Antibody Fv designs against a Lysobacter pro-phage family ATP-binding sugar transporter protein

Target sequence: MTSPFENMDDVLFETLGVVARIERDGGHTVRSLIMVRDGVERLGEFQQVIGRARHVVARNSEWVFRRGDEVTLDGRTQSVETLVRDDGLINEAILHG

Starting Fv, numbered sequentially along each chain: VH: QVQLLESGAVLARPGTSVKISCKASGFNVRNKNIHWVKQRPGQGLEWIGGNQVLLGLTMYDPKFQGRVTITADTSTSTVFMELSSLRSEDTAVYYCARLEKKTPQYWGQGTLVTVSS VL: DIQMTQSPSSLSASVGDRVTITCKASQDSNGPVSWYQQKPEKAPKSLIYYFDRLEDGVPSRFSGSGSGTDYTLTISSLQPEDFATYYCLQLLQLIGTFGGGTKVEIK

Computed backbone of the complex, before any changes:
């Protein structure tokens, strides 16, 4: 089903996205256009805030994150802890380190 | 097939305004970032401003802020750049360009604006 | 506020030479850097995007590299058709800054 806003993700990534270096398995390296969400709340089992993390979001056509991917942005390298969303068009992951 | 067709060359007097059009074929300007670039004769490329219609975003280089206005007509898939209070140093070729992957990949042919007294 | 200082402003080289062109950003913005070739009386042509990714149809003798503030375009073996002026561009969202250009002349 095609909506009149199907292109919104592309517009957002192409306008507001940043280019990161992503390294997988110690040797496979790509530069990909991603979105960054800083300060995302981490919740404990009682719905209390136990910390904050950076999330990264990518279009599946560009990159699908996986645990252990090393993401370098602004000279800082962080590892993907887990994938928290994947709707087939975009995916979102939590960074650790 | 993506193409950008700019309006024809302009001869203008100092103190007047010029409005250049950039008509898109093969896409609608609503969905892409369109940038404008100036090049004086024998000189380098100089960024003027950029526009994203869907997000309602327009940004200008401070050197042009207040004299340049970038607008779009999505019904004709055309972007316009208007430069006012023309001076001799505004004599240049003006390019429009569509960004892809954060890069101006598709360029218009350029519009020569000549400002003469 | 970001400036891109491109060097050299011009160079002469022979067919087959390795040519290196540099751009230095005034600060580390992490904005993507792209490279362009422009021939007289023509619009610029994109060569490199995302710092080091080659555009489709661009010969493999062209390459980009760099990070932080220092970026390089390399032509590994200069060909006659490479006589042109080259520019870098750093782009942050809708804000762009070009380097001053490097004119490559064939001896």
């Amino acid at each position: 089903m095609t909506s009149p806003f199907e292109n919104m993700d592309d517009v957002l990534f192409e306008t507001l996205g940043v280019v990161a270096r992503i390294e997988r398995d110690g040797g496979h390296t790509v530069r990909s256009l991603i979105m960054v969400r800083d300060g995302v709340e981490r919740l404990g089992e009682f719905q209390q805030v136990i910390g904050r993390a950076r999330h990264v979001v990518a279009r599946n056509s560009e990159w699908v994150f996986r645990r252990g991917d090393e993401v370098t942005l602004d000279g800082r390298t962080q590892s993907v802890e887990t994938l928290v969303r994947d709707d087939g068009l975009i995916n979102e992951a939590i960074l650790h380190g | 097939q993506v193409q950008l067709l700019e309006s024809g060359a302009v001869l203008a007097r100092p103190g007047t305004s010029v409005k250049i059009s950039c008509k898109a074929s093969g896409f609608n300007v609503r969905n892409k970032n369109i940038h404008w670039v100036k090049q004086r004769p024998g000189q380098g490329l100089e960024w003027i401003g950029g526009n994203q219609v869907l997000l309602g975003l327009t940004m200008y280089d401070p050197k042009f802020q207040g004299r340049v206005t970038i607008t779009a007509d999505t019904s004709t898939s055309t972007v316009f750049m208007e430069l006012s209070s023309l001076r001799s140093e505004d004599t240049a070729v003006y390019y429009c360009a569509r960004l892809e992957k954060k890069t101006p990949q598709y360029w218009g042919q350029g519009t020569l604006v000549t400002v003469s007294s | 506020d970001i400036q891109m200082t491109q060097s050299p402003s011009s160079l002469s080289a022979s067919v087959g030479d390795r040519v290196t062109i540099t751009c230095k950003a005034s600060q580390d913005s992490n904005g993507p850097v792209s490279w362009y070739q422009q021939k007289p009386e023509k619009a610029p042509k994109s060569l490199i995007y995302y710092f080091d990714r080659l555009e489709d149809g661009v010969p493999s003798r062209f390459s980009g590299s760099g990070s932080g503030t220092d970026y390089t375009l390399t032509i590994s073996s200069l060909q006659p058709e490479d006589f042109a002026t080259y520019y870098c561009l750093q782009l942050l969202q809708l804000i762009g800054t070009f380097g001053g250009g490097t004119k490559v002349e064939i001896k």

All structures and binding effects were computed predictions, not measurements.

The first candidate carried light-chain F51W, where Phe51 had packed against target Val19 and Arg31. It was predicted to bind more tightly and became the working design. Trp51 touched the same pair, perhaps covering them better with its larger ring.

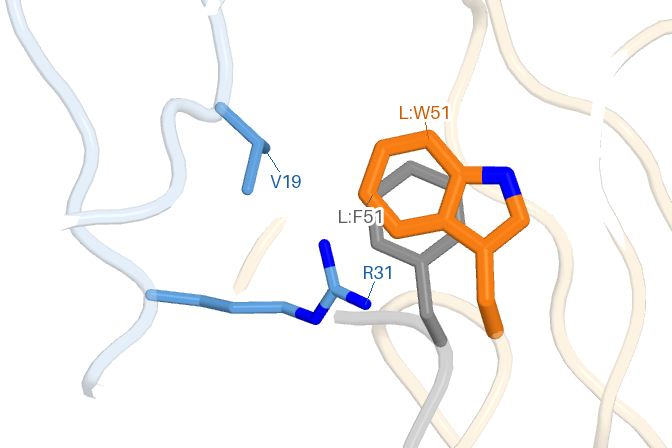
Light-chain F51W beside target Val19 and Arg31, with the old side chain gray, the new one orange and target residues blue. The close-ups each come from a single predicted structure, whose polar contacts are dashed; the discussion ignores those that don't recur across predictions.

Heavy-chain Q52I replaced a glutamine lying against Val11 and Thr15 on the target helix. Predicted binding was weaker. Ile52 kept only Val11, suggesting that the branched side chain could not span both residues.

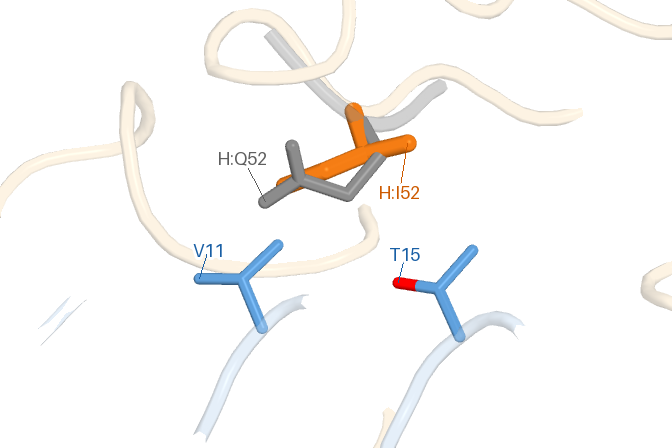
Heavy-chain Q52I beside target Val11 and Thr15.

Another candidate paired Q52I with heavy-chain K101L, at a lysine without steady target contact. This too was predicted to bind more weakly. The binder shifted, and although Leu101 met target Glu14, Ile52 only grazed the helix.

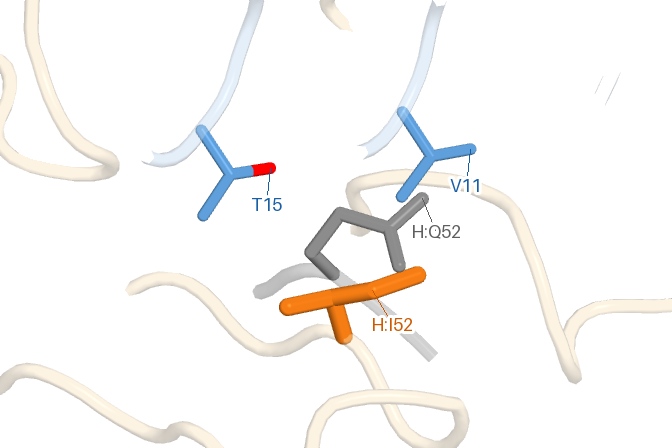
Heavy-chain Q52I beside target Val11 and Thr15.

Heavy-chain L55Q and K102R came together. Leu55 had covered target Val11, Leu12 and Thr15, while Lys102 hydrogen-bonded to the target backbone at Glu14, Thr15 and Gly17. The pair was predicted to bind much more weakly. Arg102 preserved those bonds, but Gln55 retained only Leu12, so poorer hydrophobic packing may have contributed.

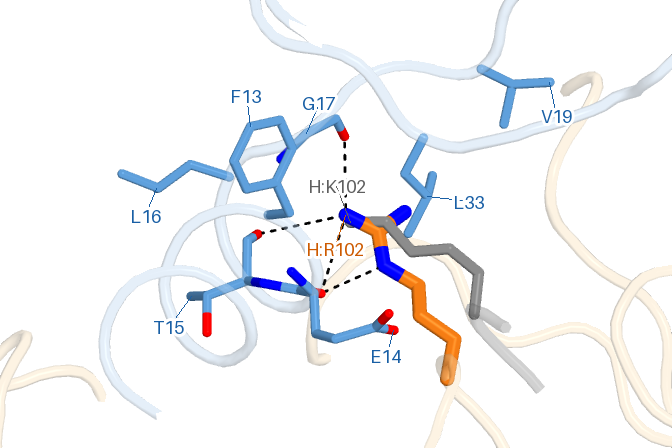
Heavy-chain K102R near target Glu14, Thr15, Gly17 and Leu33.

Light-chain N30R and Q93E altered an asparagine hydrogen-bonded to target Asp74 and a glutamine brushing target Thr15 and Leu16. Predicted binding was essentially unchanged. Arg30 bonded to the Asp74 backbone without forming a salt bridge, and Glu93 remained peripheral.

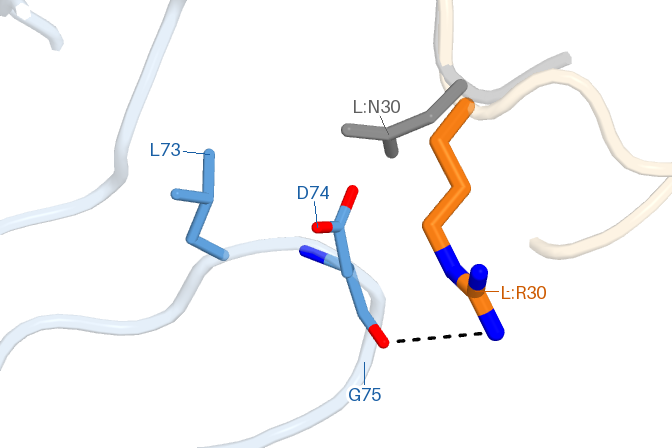
Light-chain N30R near target Leu73, Asp74 and Gly75.

Heavy-chain K32L replaced a lysine that formed a salt bridge with target Glu14. The candidate was predicted to bind far more weakly. Leu32 made no lasting contact, and neighboring heavy-chain Asn33 lost its hydrogen bond to target Thr15. Leaving the glutamate without this positive partner was probably costly.

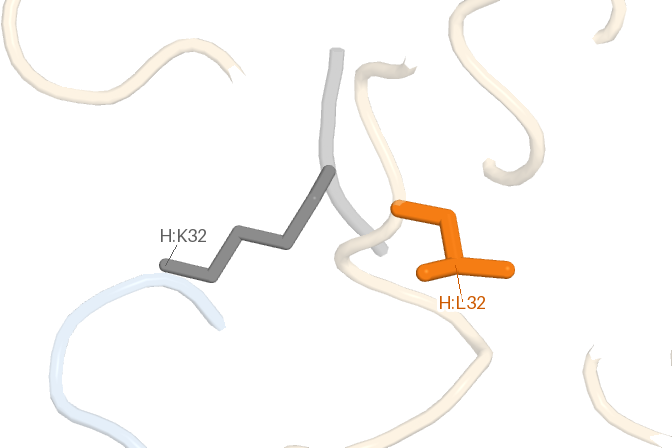
Heavy-chain K32L, with the old binder laid onto the new pose and no target residue close enough to draw.

Heavy-chain L54H and L55Y were combined with light-chain Y50F. The leucines had covered target Met8, Val11, Leu12 and Thr15, and Tyr50 lay against target Val19 and Arg31. Modelled binding was much weaker. Tyr55 and Phe50 kept their packing partners, but His54 lost Met8 and a light-chain hydrogen bond to Arg31 disappeared. The rings may have fitted the helix less well than leucines.

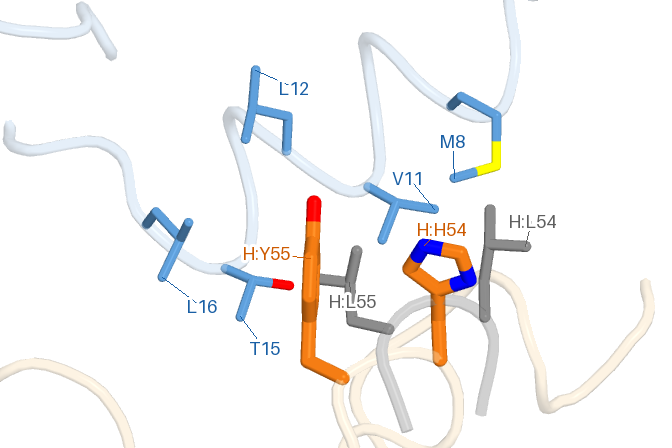
Heavy-chain L55Y and L54H near target Met8, Val11, Leu12 and Thr15.

Heavy-chain L57T changed a leucine skimming target Thr15 and Leu16, while light-chain Y50R replaced the ring on target Val19 and Arg31. Together they were predicted to bind far more weakly. Arg50 gained a salt bridge to target Glu62 but lost the packing, and light-chain Asp52 lost its salt bridge to Arg31. A positive charge beside that target arginine may have been unfavorable.

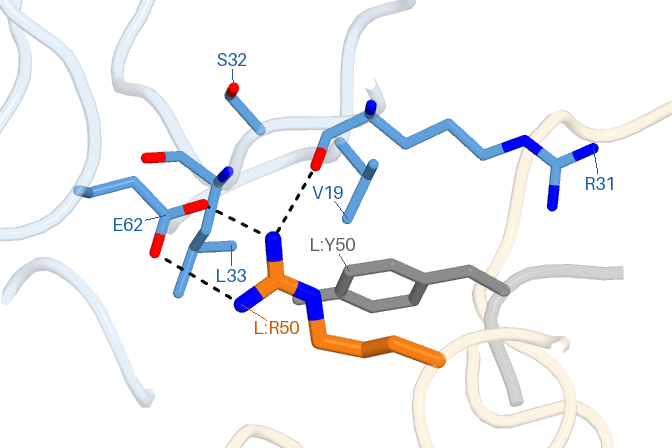
Light-chain Y50R near target Val19, Arg31 and Glu62.

Heavy-chain E100G replaced a glutamate close to the like charge of target Glu14, and light-chain W51F restored the original ring on target Val19 and Arg31. Predicted to bind more tightly, this candidate became the working design. Phe51 kept both contacts, and heavy-chain Lys101 took over from Lys102 in bonding to the helix end. Relief of charge repulsion was a plausible reason, though E100G was never tested alone.

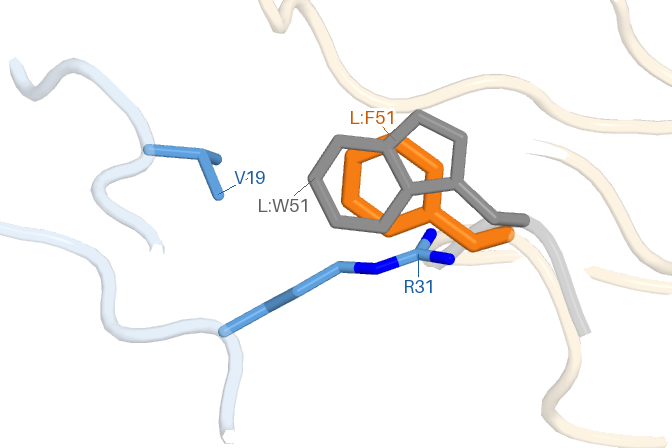
Light-chain W51F beside target Val19 and Arg31, with the old binder laid onto the new pose.

Heavy-chain N31L, K102H and T103R followed. Asn31 had scarcely reached target Val11, Lys102 formed a salt bridge with target Glu62, and Thr103 touched target Glu14. The prediction was for weaker binding. In a shifted pose, Leu31 packed on target Asn7 and Val11, but His102 and Arg103 had no steady contacts. Heavy-chain Lys101 moved to Glu62 and gave up backbone bonds at the helix end, possibly a poor exchange.

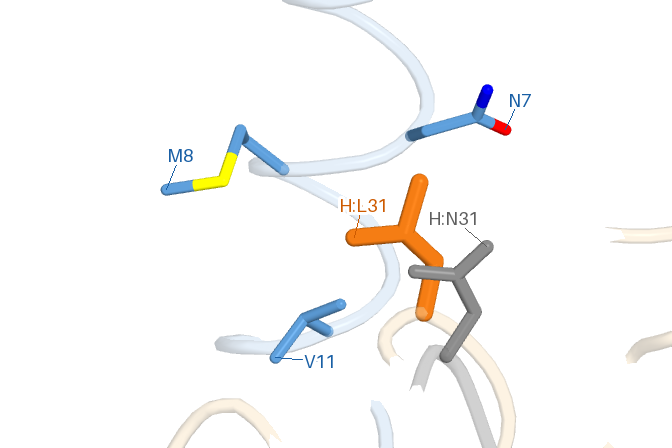
Heavy-chain N31L near target Asn7, Met8 and Val11.

Heavy-chain L54T, L55F and L57M changed three leucines that together covered target Met8, Val11, Leu12, Thr15 and Leu16. This candidate was predicted to bind much more weakly. Phe55 and Met57 still packed on the helix, but Thr54 hardly reached Met8 and the binder shifted. Side-chain shape seemed to matter here as well as hydrophobicity.

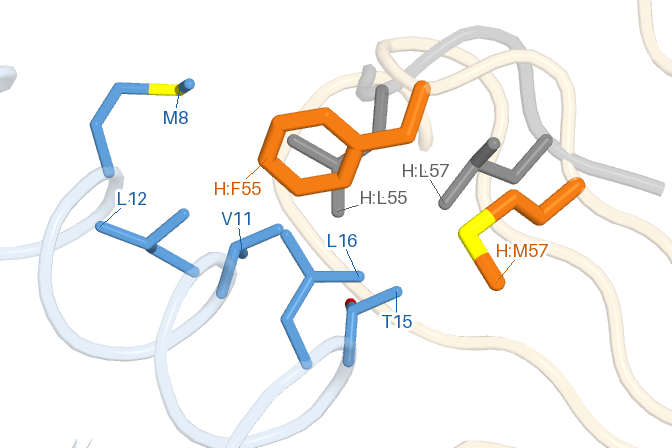
Heavy-chain L55F and L57M near target Val11, Leu12, Thr15 and Leu16.

Light-chain Y50F was then tried alone, at the tyrosine that packed on target Val19 and Arg31 and hydrogen-bonded to the Arg31 backbone. Predicted binding stayed about the same, and the mutation was not kept. Phe50 retained the packing without the bond. The hydroxyl thus seemed dispensable, which pointed to the heavy-chain mutations in the earlier combination with L54H and L55Y.

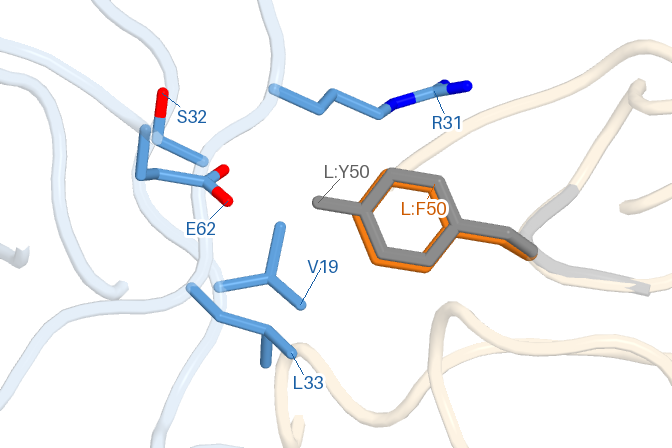
Light-chain Y50F beside target Val19 and Arg31.

Heavy-chain Q52T shortened the glutamine resting on target Val11 and Thr15. It was predicted to bind more weakly. Thr52 only brushed them, the pose moved, and heavy-chain Leu55 lost Val11. Like isoleucine, threonine probably lacked the necessary reach.

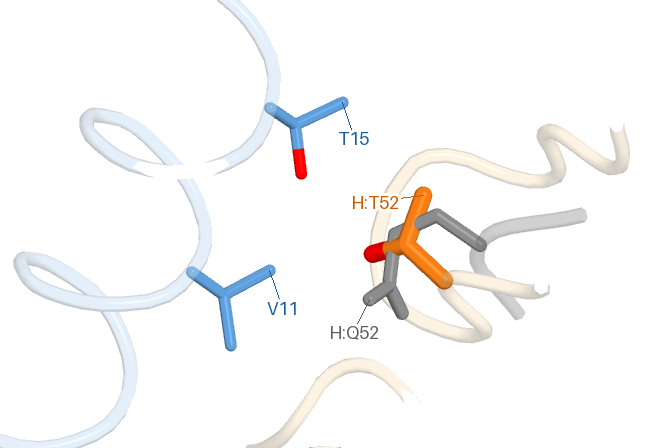
Heavy-chain Q52T beside target Val11 and Thr15.

Heavy-chain L57D and light-chain N30D replaced a leucine on target Leu16 and an asparagine that now touched target Val19 and Arg21. Predicted binding was far weaker. The complex could not be modelled reliably, so the new contacts were unknown. A charge against Leu16, or an acid near target Asp74, could each have been unfavorable.

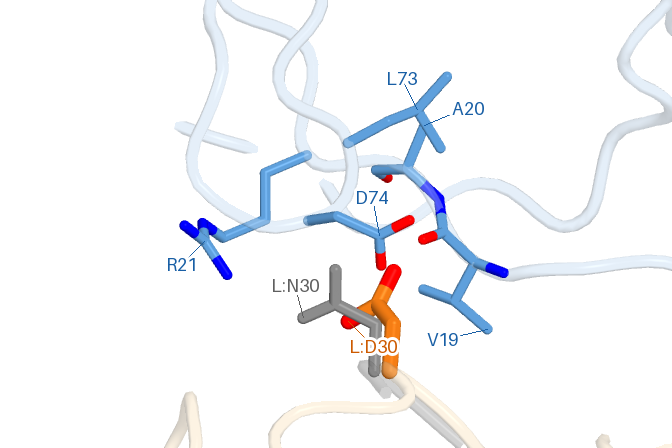
Light-chain N30D near target Val19, Arg21 and Asp74, with the variant laid onto the earlier design's pose.

Heavy-chain T103Q, at the threonine against target Glu14, accompanied light-chain Y50V, at the ring on target Val19 and Arg31. The two were predicted to bind more weakly. Gln103 still touched Glu14, whereas Val50 lost Arg31 and merely grazed Val19. Lost aromatic packing was one possible cause, although several heavy-chain contacts with the helix also disappeared.

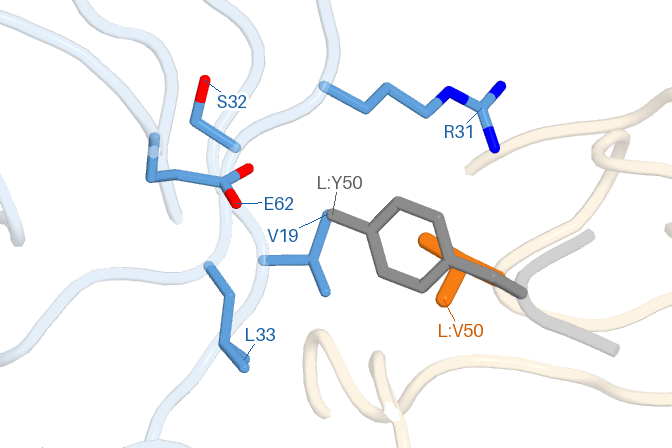
Light-chain Y50V near target Val19 and Arg31.

Light-chain N30S, P32V and D52E were made together. Asn30 had hydrogen-bonded to target Arg21, both it and Pro32 touched target Val19, and Asp52 had no steady partner. The candidate was predicted to bind more tightly and became the working design. Ser30 packed on target Val18 and Val19, paired backbones with Val19 and hydrogen-bonded to Asp74, while Val32 and Glu52 made only glancing contact. The loop may have settled closer to the target strand, though no single mutation could be credited.

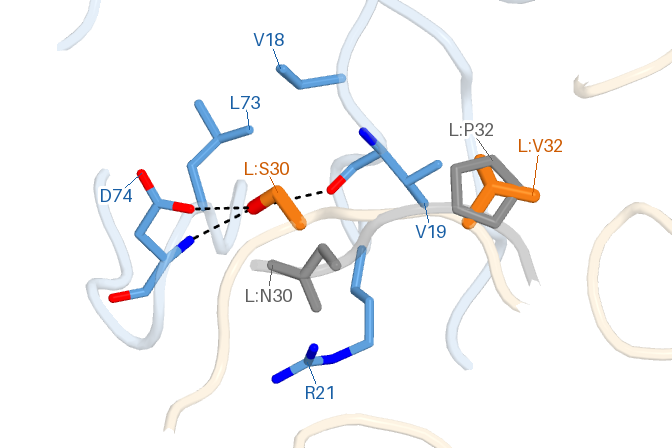
Light-chain N30S and P32V near target Val18, Val19, Arg21 and Asp74.

Heavy-chain N31R and G100H enlarged an asparagine touching target Glu6 and a glycine at the edge of target Glu14. Much weaker binding was predicted. Arg31 of the heavy chain reached target Asn7 and Val11, while His100 added little. Heavy-chain Asn33 and Leu57 lost packing on target Thr15 and Leu16, so the extra bulk may have disturbed the fit.

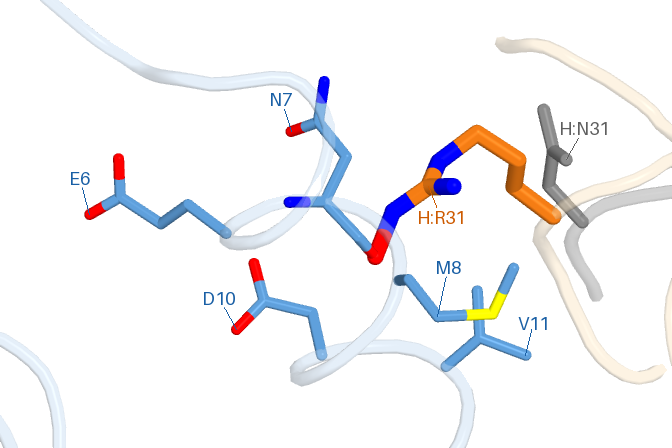
Heavy-chain N31R near target Glu6, Asn7 and Val11.

The best design overall carried heavy-chain E100G with light-chain N30S, P32V and D52E. It had a confidently modelled interface and was predicted to bind far more tightly than the starting Fv.

Final sequence: VH: QVQLLESGAVLARPGTSVKISCKASGFNVRNKNIHWVKQRPGQGLEWIGGNQVLLGLTMYDPKFQGRVTITADTSTSTVFMELSSLRSEDTAVYYCARLGKKTPQYWGQGTLVTVSS VL: DIQMTQSPSSLSASVGDRVTITCKASQDSSGVVSWYQQKPEKAPKSLIYYFERLEDGVPSRFSGSGSGTDYTLTISSLQPEDFATYYCLQLLQLIGTFGGGTKVEIK

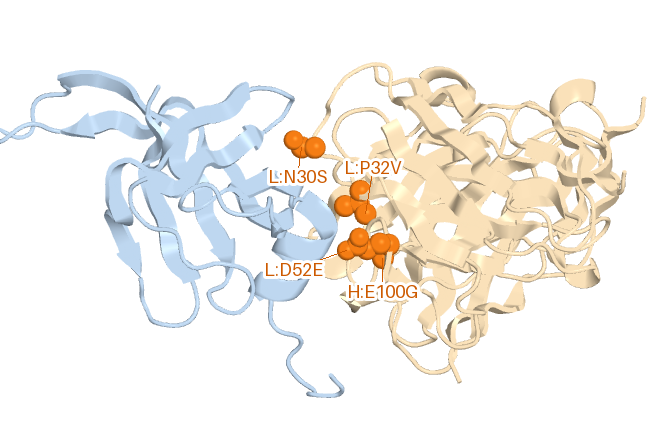
The final complex, with the target pale blue, the binder pale orange and side chains that differ from the start as orange spheres.

On the target helix from Met8 to Leu16, the predictions favored heavy-chain leucines at 54, 55 and 57, with the reach of Gln52 beside them. Around target Glu14, they favored heavy-chain Lys32 and a small, uncharged residue at 100, with Lys101 bonding to the helix end and Lys102 pairing with target Glu62. Target Val19 and Arg31 suited aromatic rings at light-chain 50 and 51, and the best design placed a small, polar light-chain Ser30 between target Val19 and Asp74. The predictions argued against short, branched residues at heavy-chain 52 and against removing the charge at heavy-chain 32. More tentatively, because these mutations came in combinations, they disfavored polar or aromatic replacements for the leucines and loss of the ring at light-chain 50.